Mutations in an antibody Fv and their predicted effects on binding to a nuclease domain protein

The target was a Phage-Barnase-EndoU-ColicinE5/D-RelE like nuclease 3 domain-containing protein.

Target sequence (residues cited without a prefix): MTLEEFIDFSLKSNTITEIFELRIKEEACKAIKKHTKLNICEYKFIIQEEYIRHVKNKHEEDLYYLSKIPEILNSFSSVEKSLTRNTQTGQTDVSLVFRKEFNDGIVRMVALRVIKTKILSLKTLFRQ

Starting Fv (heavy chain H: and light chain L:, each numbered sequentially): VH: EVQLVESGGGLIQPGGSLRLSCAASGLTSSIYYSSWVRQAPGKGLEWVSVLSSSGETYYAGSVKGRFTISRDNSKNTLYLQMNSLRAEDTAVYYCARVDLLTTDEVWGQGTTVTVSS VL: DIQMTQSPSSLSASVGDRVTITCRASQSISDDLNWYQQKPGKAPKLLIYAADHLESGVPSRFSGSGSGTDFTLTISSLQPEDFATYYCQQWSPDKIWTFGPGTKVDIK

Predicted starting complex, target first:
């Protein structure tokens, strides 16, 4: 299943049953380590159907950029870490905020780092 | 709560075959990685096989070519097909899974495989 | 495959003792190191993941440290329920996972 097929399936589905996995390229993970000090080179990037629908519900005009997630992840213009308190667990969540310049604007993508299972999990994506 | 129950163990002659099953019950997700771990009598733990969330499979060198991990998501069941069994395969076999997203880790109580003449 | 070693292979200790167990990987594994506890006749139980992160529900007397090739599990004040065998475990996204040989902690 391609990313484009997964996106189309997720927008038509009413269940949370599938994920899409993306490889983080070596160049990208080295750049992330350099700029954020986080070593995520062994991590997988995970896209849940639920978060595809979240983007539609909150940022419908930006759905086109979902197909650009591999480019945003692997050849971003900038990346930074963001710390937020998880009020359900009391722990600090660490997210990566990616920005990629496209001809028609800057797209922001946010992914949560999950240490135990070594994933970056997509949370949101929108044009700034 | 998710529970895992192994079955299919027993006594088998060398060269024989067995299929182990690991049935999951309770609230479950479809997004997890799964594994088989064995422990020979009086010995340490050994990861036998891993099945990733994307369907990639990994095996210990001692079982490659003889053992096959698989799952049936419609039955919420993990399998270990064991062929060409040897005396050194005698062990308690545990299944385990980790939810990729919630990170919950669950182990079964094990099933015993004995390979002897 | 990555080979794991542990030291000591066994130890005897009293309730209240500070216990330290070490684990070494044959090559650098960054912080991809878990610690498991196993009691006789039971499945292993995860204590520590990513070298130094405590699993939910595990008592705070357990702690982990290290990165690269050398790792340590510490029990700050041994309790009666802590007499068990402890295994380090290497995690990998693209290889089979491996256990260390184990360290048995017995009553002195």

All structures were computed, and every effect on binding reflects a prediction model's assessment of the interface, not a measurement.

1. The first round tested L:W91F, in CDR-L3, which was predicted to improve binding. The tryptophan had rested against K118, whereas the phenylalanine lay against both K118 and the neighbouring loop residue T117. Contacts also appeared elsewhere: H:S54 met E21, H:E56 formed a salt bridge with K44, and the backbone of L:P93 hydrogen-bonded to K44. The smaller ring may have let the Fv settle more closely while still offering a flat surface to the lysine's hydrocarbon stem. This variant became the baseline.

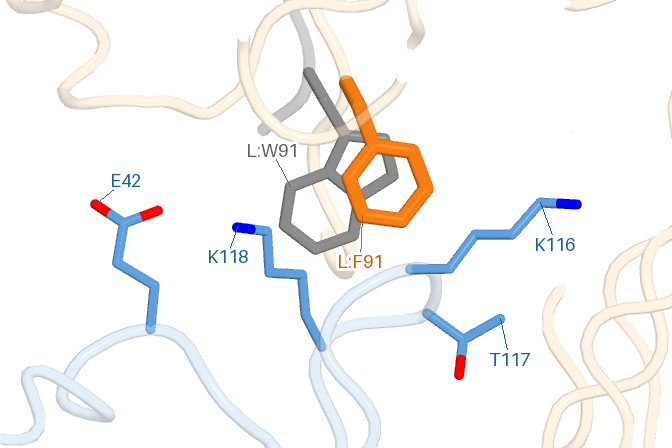
The L:W91F site, with the old side chain in gray, the new one in orange, and target residues E42, K116, T117 and K118 in blue. Throughout, dashed lines are the polar contacts of just the one model drawn; the description keeps to bonds found in a majority of the models.

2. With the framework mutation L:Y49W, the Fv was less likely to bind, by the model. Tryptophan touched I115 and K116 just as tyrosine had, but L:H53 lost its contact with I115, and H:L101 its contact with Q48. The larger ring thus found no new partner and may have displaced other parts of the interface. L:Y49 was retained.

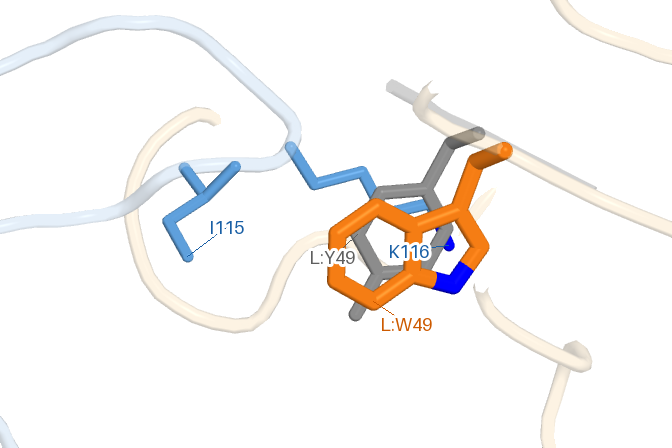
L:Y49W beside target residues I115 and K116.

3. L:F91L was predicted to impair binding. Where phenylalanine had met T117 and K118, leucine made no consistent contact with the target. H:L100 gained a contact with T117 but lost one with I119, L:Y49 parted from I115, and the salt bridge from H:E56 to K44 disappeared. Taken with the first round, this suggested that a single aromatic ring fitted the site better than either a double ring or a branched aliphatic group. The baseline kept L:F91.

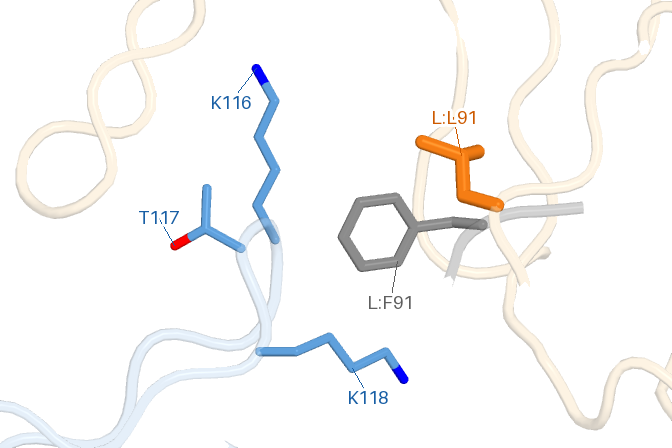
L:F91L with target residues K116, T117 and K118.

4. In CDR-H3, H:T103L made binding much less likely, by the model. The threonine had lain against K116 and hydrogen-bonded to it through the backbone. The leucine variant could not be placed reliably on the target, so no new contacts were available to explain the result, although crowding by the longer side chain was one possibility. The mutation was discarded.

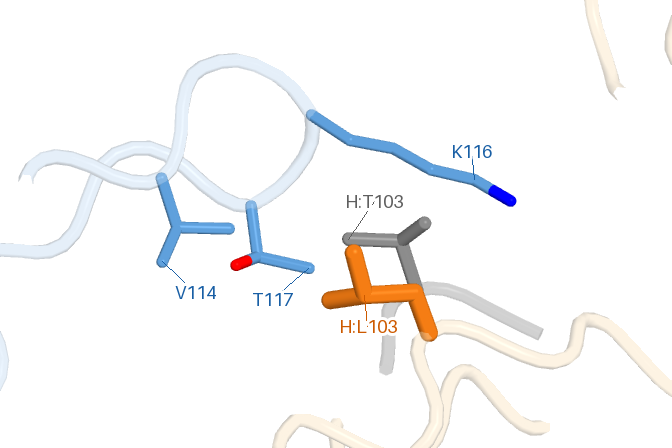
H:T103L near target residues V114, K116 and T117.

5. H:T103W, at the same position, was predicted to impair binding severely. Again the model gave no trustworthy arrangement of the complex, leaving the fate of the K116 contacts unknown. The two results were consistent with there being little room for a large side chain beside this target loop, and threonine stayed.

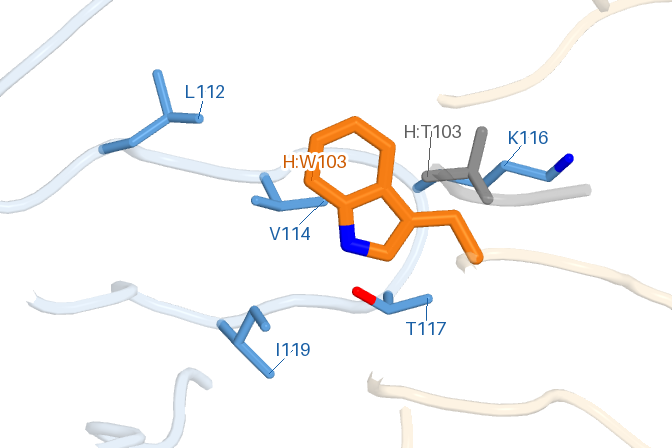
H:T103W among target residues L112, V114, K116, T117 and I119.

6. The CDR-L2 mutation L:A50R left the Fv far less likely to bind, according to the model. Alanine had only grazed I115 and K118. Arginine pressed against K118, bringing two positive charges together, and the salt bridge from L:D31 to that lysine was lost. So were the hydrogen bond from H:S54 to E21 and the contact of L:F91 with T117, though H:L100 gained one with T117. Repulsion at K118 was the likeliest cause, perhaps aggravated by bulk. The baseline was unchanged.

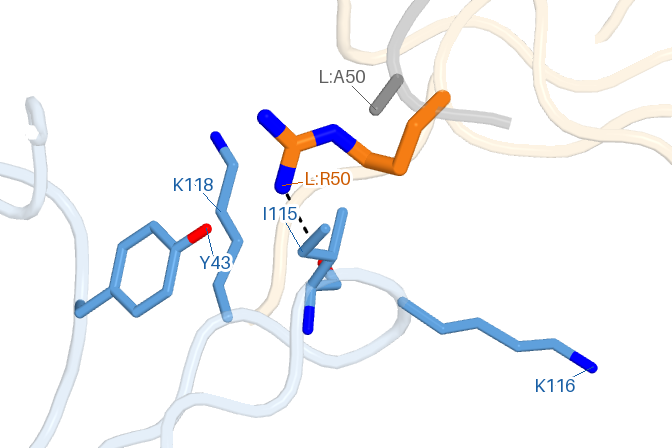
L:A50R with target residues Y43, I115, K116 and K118.

7. L:D32G, in CDR-L1, was predicted to improve binding. The aspartate had formed a salt bridge with K118 but also sat close to the negative charge of E42. Glycine had neither interaction and scarcely reached K118. In the heavy chain, H:I31 gained a contact with Q48 and H:Y33 one with T117, while hydrogen bonds from H:S30 to the T17 backbone and from H:S53 to E21 were lost. Relief of the repulsion may have outweighed the lost salt bridge, particularly as L:D31 was also available to pair with K118. The mutation was carried forward.

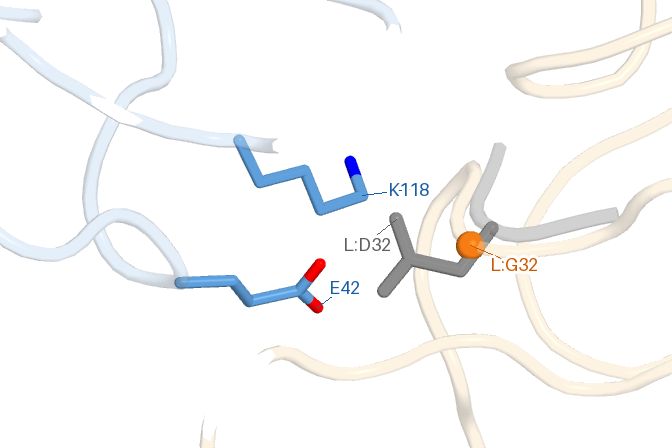
L:D32G beside target residues E42 and K118.

8. L:G32W left predicted binding about the same. Tryptophan reached E42, Y43 and K118, well beyond the range of glycine. H:S53 regained its hydrogen bond to E21, H:T103 met T117 as H:Y33 and L:F91 left it, and L:P93 shifted its packing from K44 to E42. These changes may have cancelled out. The tolerance of two such different neutral residues suggested that the aspartate's drawback had been its charge rather than its size. Glycine remained in the baseline.

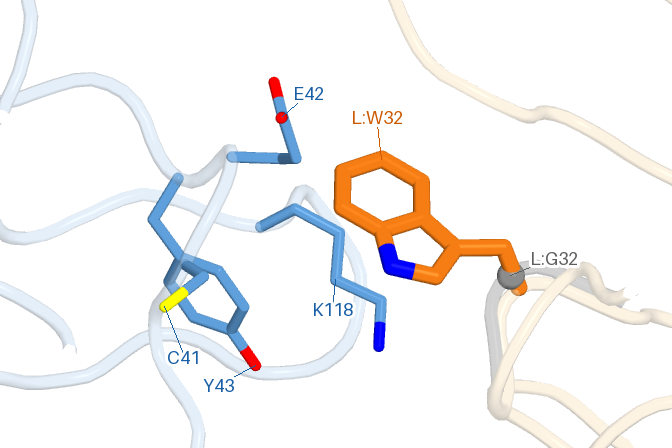
L:G32W with target residues C41, E42, Y43 and K118.

9. The model judged the Fv less likely to bind with L:P93F, in CDR-L3. Proline had touched K44 and K118 and made a backbone hydrogen bond to K44. Phenylalanine spread over E42, Y43 and K44 but gave up that bond and the K118 contact. H:Y33 also lost T117, and gains by H:S53 at E21, H:L100 at I46 and H:T103 at T117 did not compensate. Proline, whose ring restricts the backbone, may have held the loop in a shape suited to K44, and it was kept.

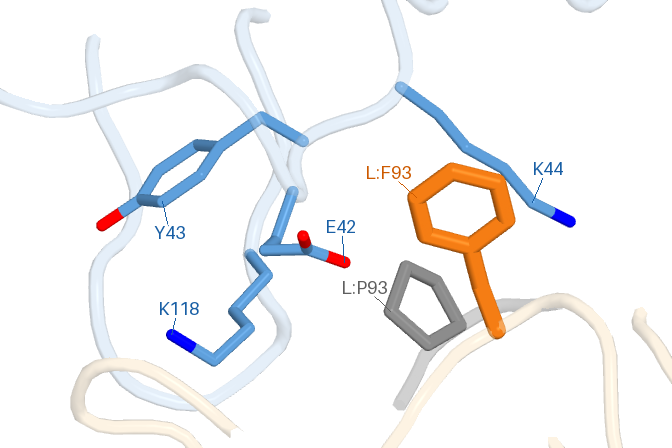
L:P93F alongside target residues E42, Y43, K44 and K118.

10. H:T103D was predicted to impair binding greatly. Aspartate preserved the backbone hydrogen bond to K116 but no longer nestled against that lysine, and it formed no salt bridge with it. Since aspartate is close to threonine in size, bulk alone could not account for all the results here. The site appeared to favor a side chain that was both compact and uncharged, and the baseline retained H:T103.

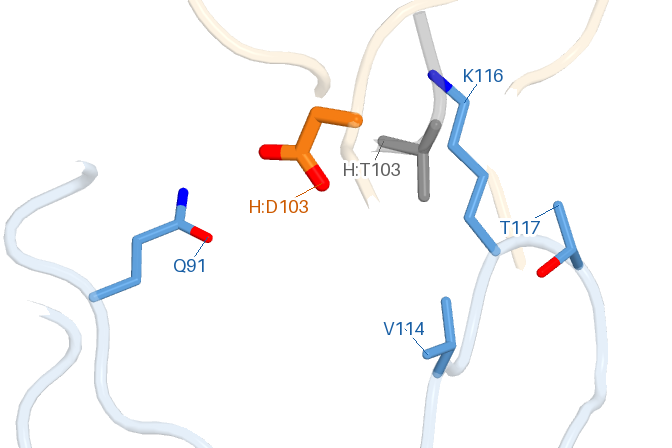
H:T103D with target residues Q91, V114, K116 and T117.

11. Binding became less likely, by the model, with the CDR-H3 mutation H:L100A. The backbone hydrogen bond to T117 survived, but alanine did not reach I119, the strand residue that leucine had touched. The loss of this hydrophobic contact was the simplest explanation, and the mutation was not adopted.

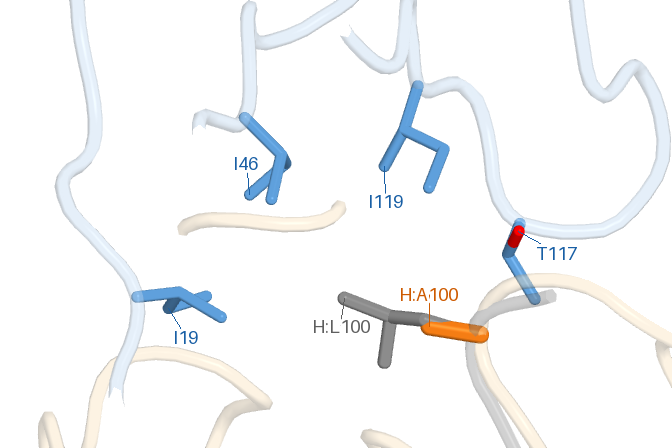
H:L100A near target residues I19, I46, T117 and I119.

12. The pair H:S30A/H:Y58F, in CDR-H1 and CDR-H2 respectively, made no appreciable difference to predicted binding. Alanine lay against T17 as serine had. H:Y58 had only brushed K44, and phenylalanine had no persistent target contact. Each mutation removed a hydroxyl group that apparently contributed little in this baseline, although neither was tested alone. Neither was carried forward.

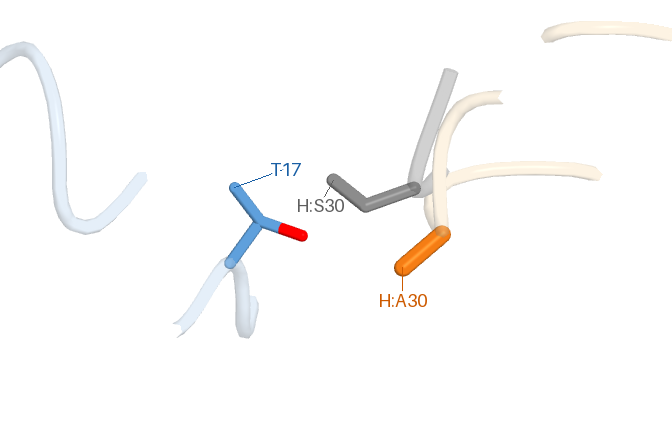
H:S30A beside target residue T17.

13. Together, H:L100Y/L:D94Y were predicted to improve binding. H:Y100 kept the backbone hydrogen bond to T117 and the contact with I119, extended to I19 and I46, and hydrogen-bonded to E21. Tyrosine seemed well matched to these strands, offering a ring to the isoleucines and a hydroxyl to the glutamate. In CDR-L3, where L:D94 had hardly met K44, L:Y94 lay against R23, E42, Y43 and K44 and hydrogen-bonded to the backbone of Y43. In addition, H:S30 bonded to the T17 backbone, H:T103 met T117, and L:P93 met E42. The gain could not be apportioned between the mutations, and both entered the baseline.

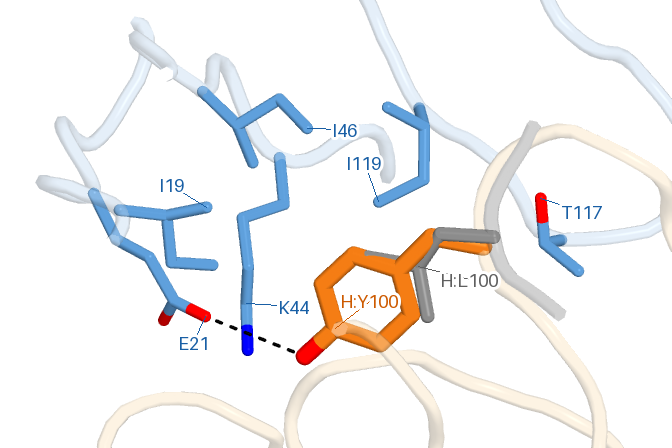
H:L100Y among target residues I19, E21, K44, I46, T117 and I119.

14. L:Y49E made the Fv much less likely to bind, by the model. Tyrosine had covered I115 and K116, but glutamate touched only K116, without forming a salt bridge. Also lost were the hydrogen bonds from H:Y33 to the T117 backbone and from L:S30 to N39, and the pairing of L:D31 with K118. A carboxylate was probably a poor neighbour for the hydrophobic I115. Given the earlier result with tryptophan, the position seemed to prefer a ring of moderate size, and L:Y49 stayed.

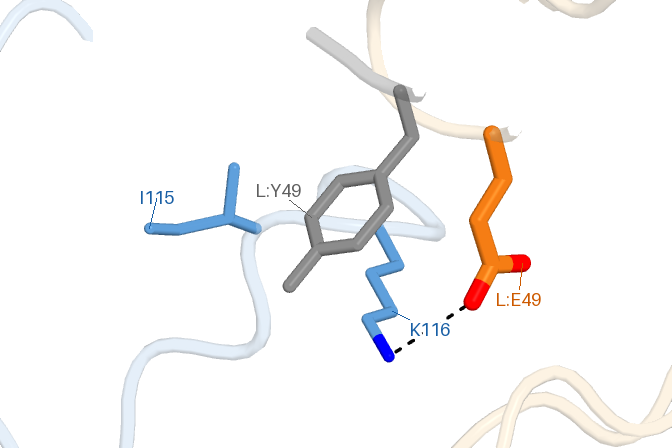
L:Y49E with target residues I115 and K116.

15. The combination H:Y33R/L:G32D was predicted to impair binding sharply. In CDR-H1, H:Y33 had lain against T117 and hydrogen-bonded to its backbone, whereas arginine held no stable contact. L:D32 restored a salt bridge with K118, which glycine had only skimmed, and L:L46 lost its contact with K116. Both mutations may have contributed, since one removed interactions with T117 and the other reversed the favorable change of round 7, but their effects were not separated. The baseline stood.

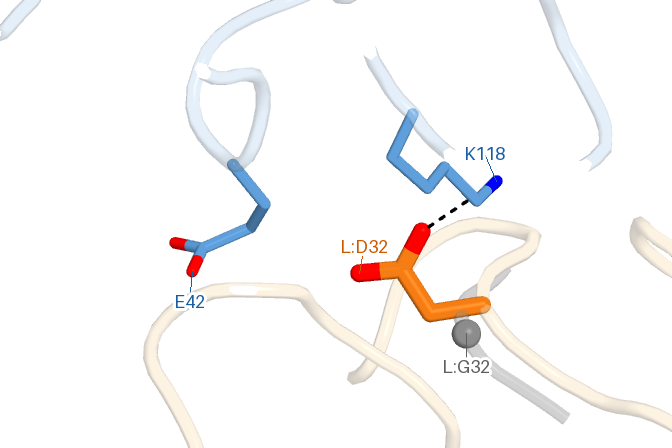
L:G32D near target residues E42 and K118.

The best design overall was that of round 13, which carried H:L100Y/L:D32G/L:W91F/L:D94Y. By the model, it was far more likely to bind than the starting Fv, and its interface was predicted with confidence.

Final sequence: VH: EVQLVESGGGLIQPGGSLRLSCAASGLTSSIYYSSWVRQAPGKGLEWVSVLSSSGETYYAGSVKGRFTISRDNSKNTLYLQMNSLRAEDTAVYYCARVDYLTTDEVWGQGTTVTVSS VL: DIQMTQSPSSLSASVGDRVTITCRASQSISDGLNWYQQKPGKAPKLLIYAADHLESGVPSRFSGSGSGTDFTLTISSLQPEDFATYYCQQFSPYKIWTFGPGTKVDIK

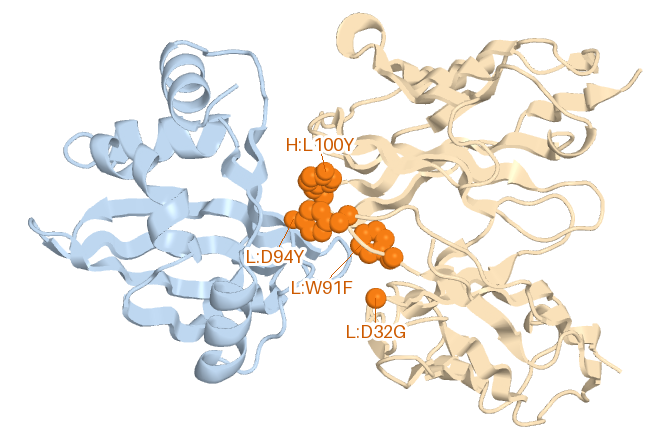
The whole final complex, with the target in pale blue, the binder in pale orange, and the side chains that differ from the start as orange spheres.

The predictions favored a binder that closely surrounded the target loop from I115 to K118. Single aromatic rings served best at L:Y49, against I115 and K116, and at L:F91, against T117 and K118. The compact, neutral H:T103 was much preferred to every replacement tried. H:Y33 also engaged T117, while L:E55 and L:D31 paired with K116 and K118, although none of these three was mutated alone. Beyond that loop, the model favored a large side chain at H:100 to reach the strand isoleucines, and proline at L:93 beside K44. Tyrosines at H:100 and L:94 were favored as a pair, the first bonding to E21 and the second covering R23 and E42 to K44.

The changes to avoid, by the same predictions, were a bulky positive residue at L:50 next to K118, a large or acidic residue at H:103, tryptophan or glutamate at L:49, tryptophan or leucine at L:91, phenylalanine at L:93, and truncation to alanine at H:100. At L:32, neutral residues of very different sizes were acceptable, whereas aspartate was disfavored, probably because its salt bridge with K118 came at the price of a like charge beside E42.